The target is a cysteine-rich secretory protein family protein from Actinopolyspora, possibly a single domain of it.

Target sequence: MAGERADQHVAADDEDGSGGDDRAERPGEPAEPDRARRMLRLTNRARARAGCPKLRLNEVLNEAARRHSAQMARRNYLGHRGTNGTDHVARAKRAGYPSVYVGENVAAGNADAARTFRQWLNSPGHRENILNCSFTELGVGYAKDADSEWTHYWTQMFGDIDAKG

Starting nanobody, numbered sequentially: QVQLQESGGGLVQPGGSLRLSCAASGLTFSPEFMSWYRQAPGKERELVATTISIGDRLQYADSVKGRFTISRDNAKNTVSLQMNSLKPEDTAVYYCNLDGAPYGLSSYYWGQGTQVTVSS

Folding the sequences together gives this model.
């Protein structure tokens, strides 16, 4: 299997169909579950075309991904590691994920989930994580900090819950 | 197999300069992140600077902005850190890091580190 836990950044117009035009940080922008659901749909659509099983959202991975996006935004950087060098596997483990088989994509600059996903899908290394048929679960994180260099920070974490570590 | 070789560390007076270099061998891909971290005695390792291949972006820790410059030579798979106006607080072991998820793996590699000592 090519690429597991690697880090590594189509879209229907996925403006979520909420009837009220809501904004970020609760009103006006997609709520966190809606962002995660949108990213899941985009990811699973691509995986279906490649013949991979569908992923399901995992709240432990969502939490790890959210924390990392928040750190990237707050500390104004883009990378797979925390500012002290802690990696994505350690973050998933700290959040309670039971497998060490964890992959990660990160991106910054786009507010929109579909544009972020397209950027990852068009990048060979990021695409390898998306199309790794051994992954079973997905976590999604997003953070915004208007004072940061790129404003919008995304983390896509993948896990193989069935792998023995 | 990927190997990283750091060089350029040493002893320097405050206000001086050093240039660190990290050469990567065995790579079959271009890593998205090539970074320098540092670790002072008794402290946690911290990010110093990163090159980000998408968009040719650079990022620096606040403590080094305006003094350090990171650069990348893709033909030689080398990342360098020019360190100017060095302070005693910059004393640390500096580590090269390659990171990014090529070909579906979480791939990251660390060098052995090179000592930088800034003494008054």
């Amino acid at each position: 299997m090519a690429g597991e836990r690697a880090d590594q950044h189509v879209a229907a117009d996925d403006e979520d169909g909420s009837g009220g035009d809501d904004r970020a940080e609760r009103p006006g922008e997609p709520a966190e579950p809606d962002r995660a659901r949108r990213m899941l749909r985009l990811t699973n659509r691509a995986r279906a075309r490649a013949g991979c099983p569908k992923l399901r959202l995992n709240e432990v991975l969502n939490e790890a991904a959210r924390r990392h996006s928040a750190q990237m935004a707050r500390r104004n950087y883009l990378g797979h590691r925390g500012t002290n060098g802690t990696d994505h596997v350690a973050r998933a483990k700290r959040a309670g994920y039971p497998s060490v088989y964890v992959g990660e994509n990160v991106a910054a600059g786009n507010a929109d989930a579909a544009r972020t996903f397209r950027q990852w899908l068009n990048s060979p290394g990021h695409r390898e994580n998306i199309l790794n048929c051994s992954f079973t679960e997905l976590g999604v994180g997003y953070a915004k900090d208007a004072d940061s260099e790129w404003t919008h920070y995304w983390t896509q974490m993948f896990g193989d819950i069935d792998a023995k570590g | 197999q990927v190997q990283l070789q750091e060089s350029g560390g040493g002893l320097v007076q405050p206000g001086g300069s050093l240039r660190l270099s990290c050469a990567a061998s065995g790579l079959t891909f271009s890593p998205e992140f090539m970074s320098w971290y540092r670790q002072a005695p008794g402290k946690e390792r911290e990010l110093v600077a990163t090159t980000i291949s998408i968009g040719d972006r650079l990022q620096y820790a606040d403590s080094v902005k305006g003094r350090f410059t990171i650069s990348r030579d893709n033909a030689k798979n080398t990342v360098s850190l020019q360190m100017n106006s060095l302070k005693p607080e910059d004393t640390a072991v500096y580590y090269c890091n390659l990171d990014g998820a090529p070909y579906g793996l979480s791939s990251y590699y660390w060098g052995q580190g090179t000592q930088v000592t800034v003494s008054s």

All structures and outcomes here were predicted by computation, and none was checked by experiment.

## Design 1: F33Q/G104H

When F33Q/G104H was introduced, predicted binding was greatly weakened. The binder's F33, in CDR1, had rested against target L78, G79, H80 and V106, while G104 in CDR3 had no consistent partner. The mutant could not be placed reliably. Replacing a well-packed ring with a polar amide was a plausible cause, though neither mutation was tested alone.

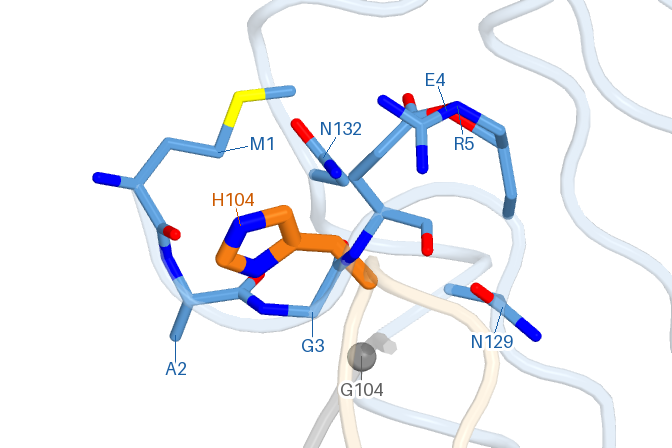
G104H overlaid on the earlier pose near target N129 and N132, with the old residue gray, the new one orange and the target blue. These views use one predicted model apiece and draw its polar contacts as dashes; some don't hold up in repeat predictions, and the text doesn't count them.

## Design 2: Q59N/L105W

Q59N/L105W sharply weakened modelled binding. In CDR2, Q59 had hydrogen-bonded to the backbone of target N76 and L78 and leaned on target Y77 and W150. CDR3's L105 had no lasting contact. No dependable pose emerged, so the cause remained open: asparagine may have fallen short of those backbone groups, or tryptophan may have disturbed CDR3.

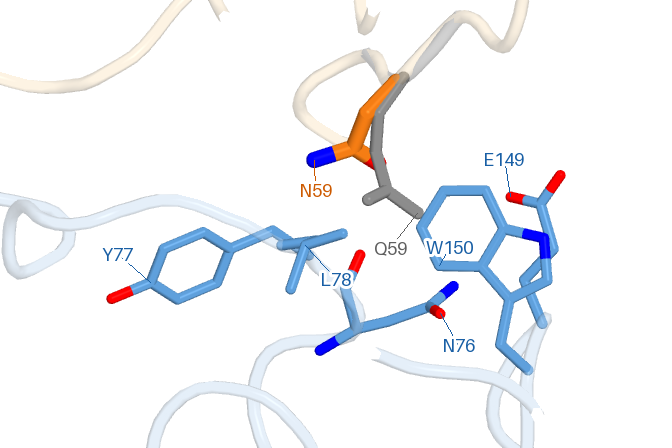
Q59N overlaid on the earlier pose, beside target N76, Y77, L78 and W150.

## Design 3: L105I

With L105I, the complex was expected to form about as readily. The pose shifted, but neither side chain engaged the target consistently, which fitted a tolerated swap between similar hydrophobic residues. The starting sequence remained the working design.

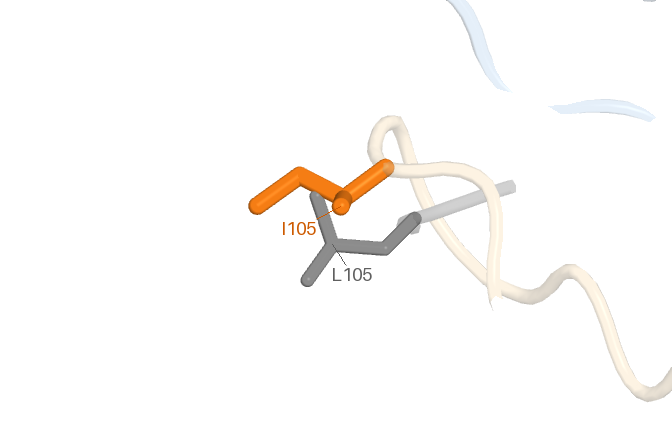
L105I, with the old binder overlaid on the new pose and no target residue close enough to draw.

## Design 4: E32D/R57Y

Versus the working design, E32D/R57Y was predicted to bind far worse. CDR1's E32 had hydrogen-bonded to target H126, and CDR2's R57 had bonded to the backbone of target A108 while lying against target W150. The shorter acid and the rigid ring might each have missed those bonds, but the mutant's placement was too uncertain to tell.

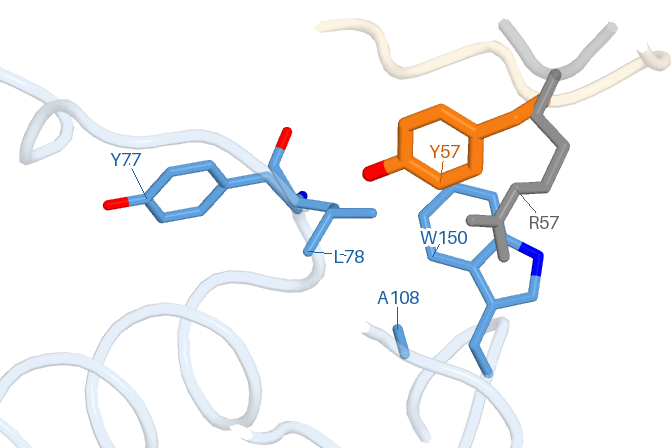
R57Y overlaid on the earlier pose, near target L78, A108 and W150.

## Design 5: F33I/I52L/Y108S

When F33I/I52L/Y108S went in, computed binding fell steeply. Three packing residues changed together: F33 on the target's L78 to H80 stretch and V106, CDR2's I52 on target L78 and W150, and CDR3's Y108 on target R81. No reliable pose resulted. The first two stayed hydrophobic, so shape may have mattered, although losing the tyrosine could also have contributed.

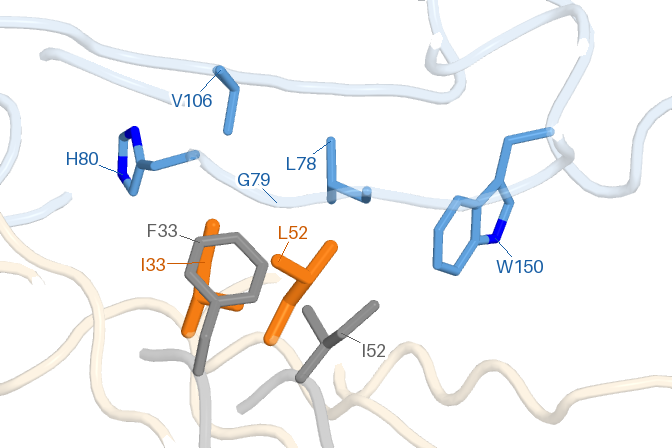
F33I/I52L with target L78, G79, H80, V106 and W150.

## Design 6: Y108E

Y108E strengthened predicted binding and was carried forward. The tyrosine's contact with target R81 disappeared, the pose shifted, and the glutamate found no consistent partner. An acid near an arginine could be electrostatically favorable, but the contacts themselves did not explain the gain.

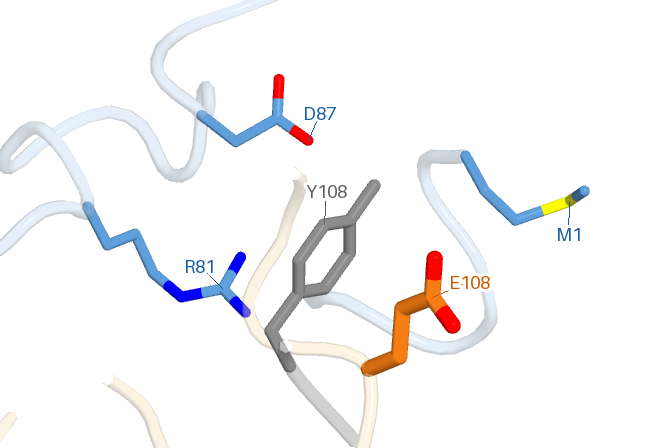
Y108E near target R81 and D87.

## Design 7: G55I/L58T/Y103F

With G55I/L58T/Y103F, the complex was expected to form more readily, and all three mutations were kept. In CDR2, I55 reached target L78 and W150, where glycine had offered nothing, while position 58 still only grazed target E149 and W150. In CDR3, Y103 had hydrogen-bonded to target Y101 and packed against it and F135. Lacking the hydroxyl, F103 only brushed the surface around target F135.

The pose also moved, bringing binder I54 against target W120 and H126, while binder Q59, D99 and A101 each lost a packing contact. Added hydrophobic burial by CDR2 was a reasonable explanation, but no mutation was isolated.

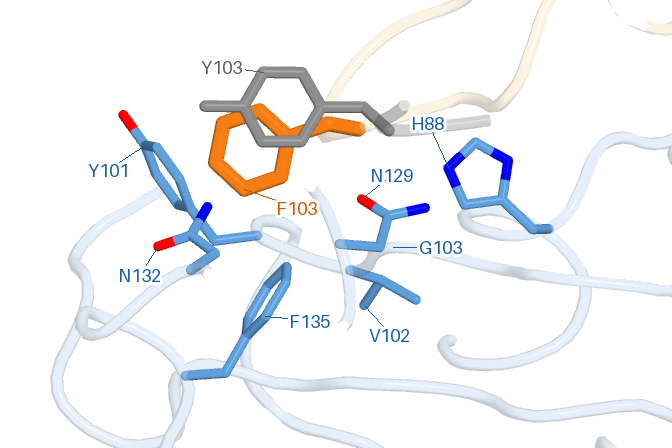
Y103F among target H88, Y101, N129 and F135.

## Design 8: Q59K/A101S

Versus the working design, Q59K/A101S bound worse in the prediction. K59 kept the bond to target N76's backbone and turned a hydrogen bond with target E149 into a salt bridge, but no longer lay against target W150. CDR3's position 101 lost its faint contact with target H80 and N129, and binder D99 lost its salt bridge to target R81. The new charge pair apparently did not cover these losses.

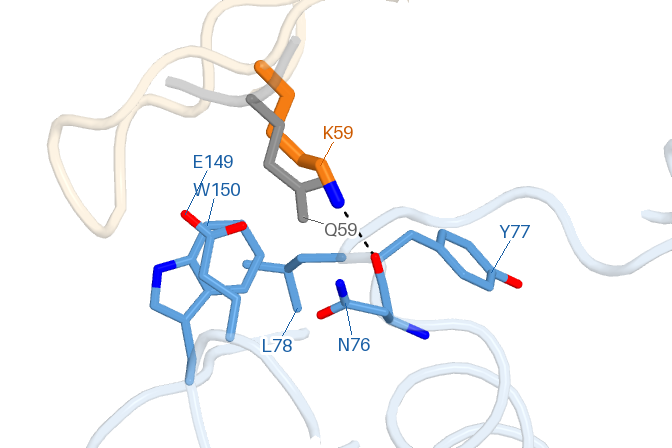
Q59K beside target N76, E149 and W150.

## Design 9: I52P

When I52P was introduced, modelled binding was greatly weakened. Isoleucine had spanned target L78 and W150, whereas proline reached only L78. New contacts from binder E32 to target H80 and binder F103 to target Y101 did not compensate. The lost tryptophan contact probably mattered, and proline may also have strained the CDR2 backbone.

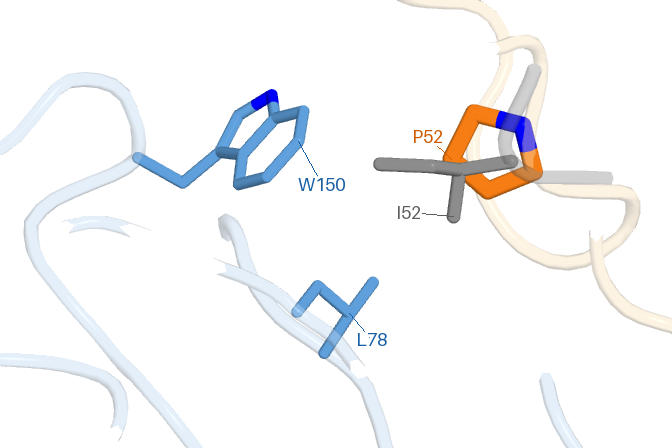
I52P with target L78 and W150.

## Design 10: E32L/S106R/E108F

E32L/S106R/E108F severely weakened predicted binding, leaving no trustworthy pose. In the working design, E32 lay against target H126, E108 had by now formed a salt bridge with target R81, and CDR3's S106 skimmed that same arginine. Removing two acids and adding a positive charge beside R81 could have been unfavorable, but the individual effects were unresolved.

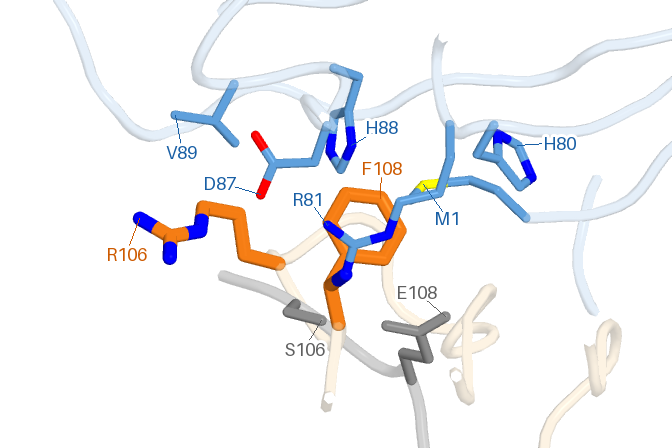
S106R/E108F near target H80, R81 and D87.

## Design 11: D99Q

With D99Q, the complex was expected to form more readily, making this the working design. This CDR3 position traded a salt bridge with target R81 for packing against target H80. Binder Y37, in the framework, gained a hydrogen bond to R81, and binder A101 and P102 settled against target H126 and E104, respectively. Binder F33 and E108 lost some packing. The longer, neutral side chain may have seated CDR3 better, while E108 still supplied R81 with a countercharge.

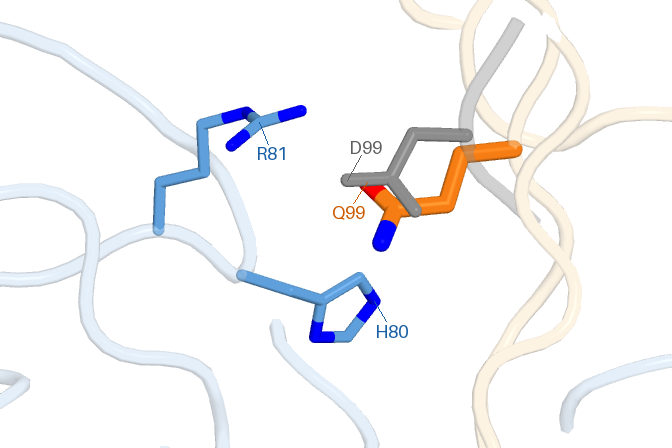
D99Q beside target H80 and R81.

## Design 12: E108Y

Versus the working design, E108Y was computed to bind worse. The restored tyrosine lay against target R81 but could not form the salt bridge, and binder Y37 lost its bond to R81. A new contact between binder I55 and target A108 did not make up for this. Glutamate had now beaten tyrosine in two backgrounds, suggesting that charge served better here than aromatic packing.

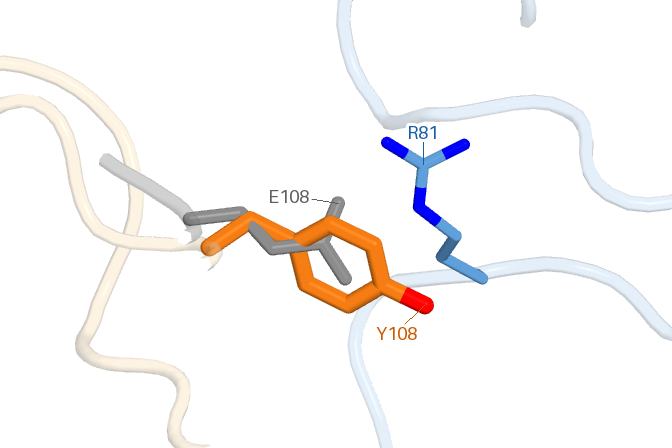
E108Y beside target R81.

## Design 13: G100A/P102I/G104K

When G100A/P102I/G104K was introduced into CDR3, predicted binding was weakened. P102 had nestled against target H80, H88 and E104, with its backbone bonded to target E104 and N129. The backbone of G104 had bonded to target H88 and V102. Afterwards, I102 touched only target E128, K104 had no lasting partner, and position 100 still just grazed target H80. Proline's rigidity and glycine's conformational freedom may have shaped the loop for those backbone bonds.

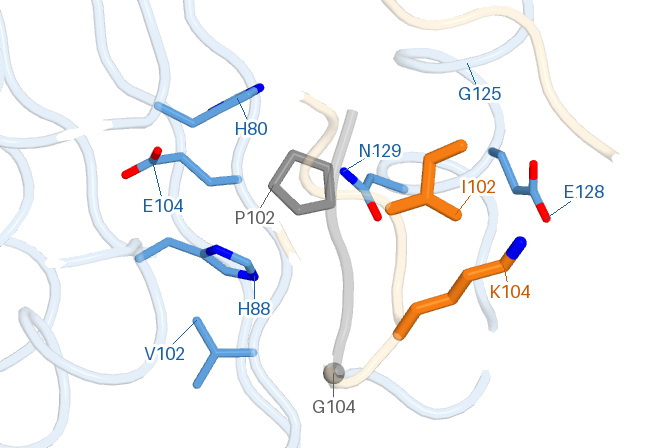
P102I/G104K among target H80, H88, V102, E104, E128 and N129.

## Design 14: E32L

E32L greatly weakened modelled binding. Leucine still lay against target H126 but could not reproduce glutamate's hydrogen bonds to target H80 and H126. Binder Y37 also lost its bond to target R81, while binder F33 regained target V106. Hydrophobic contact alone seemed a poor substitute for an acid beside two histidines.

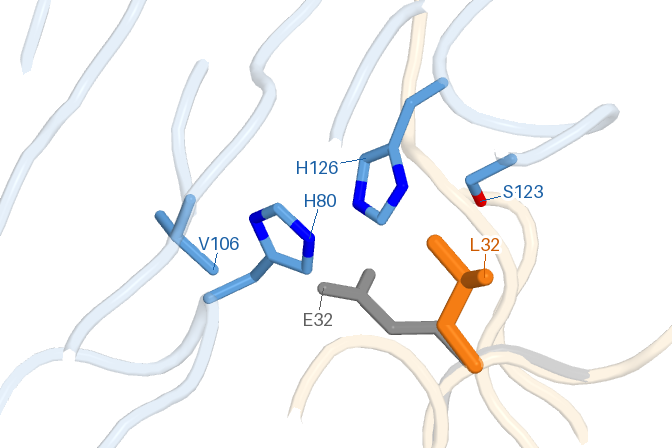
E32L near target H80, V106 and H126.

## Design 15: R57Q/F103R

With R57Q/F103R, the complex was expected to form more readily, and both mutations were kept. Q57 lay against target W150 as arginine had. Position 103 left target F135, and its new arginine formed a salt bridge with target E128 and a hydrogen bond to the backbone of target G125. These were the likeliest source of the gain, though R57Q may have contributed. Binder Y37 lost its bond to target R81 here too, so that bond appeared dispensable.

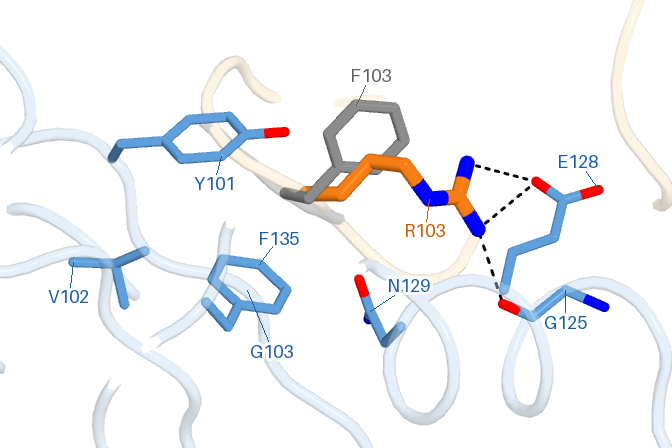
F103R near target G125, E128 and F135.

## What this target wants

Design 15 was the best overall, with a confidently modelled interface and far better predicted binding than the start. It carried G55I/R57Q/L58T/D99Q/Y103R/Y108E.

Final sequence: QVQLQESGGGLVQPGGSLRLSCAASGLTFSPEFMSWYRQAPGKERELVATTISIIDQTQYADSVKGRFTISRDNAKNTVSLQMNSLKPEDTAVYYCNLQGAPRGLSSEYWGQGTQVTVSS

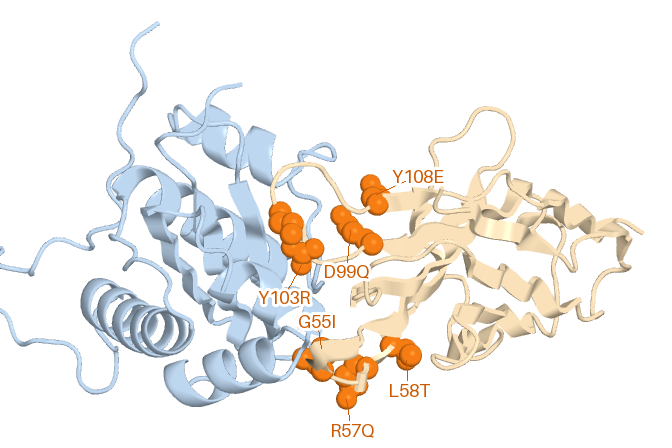
The final complex, with the target pale blue, the binder pale orange and the changed side chains as orange spheres.

The predictions favored hydrophobic cover around target L78 and W150, supplied by binder F33, I52 and I55, with binder I54 against target W120 and H126. Binder Q59 added packing on W150 and hydrogen bonds to target N76 and E149. Near target H80 and H126, the preferred binder residues were glutamate at 32, although its hydrogen bonds came and went, and glutamine at 99. In CDR3, the models favored keeping P102 and G104 for backbone bonding to the target's V102 to E104 strand, flanked by two charge pairs: binder R103 with target E128, and binder E108 with target R81.

The clearest things to avoid, each predicted to hurt on its own, were proline at binder position 52, leucine at 32 and tyrosine at 108. Replacements of binder F33, Q59, P102 and G104 also fared badly, but only in combinations, so the case for keeping them was less direct.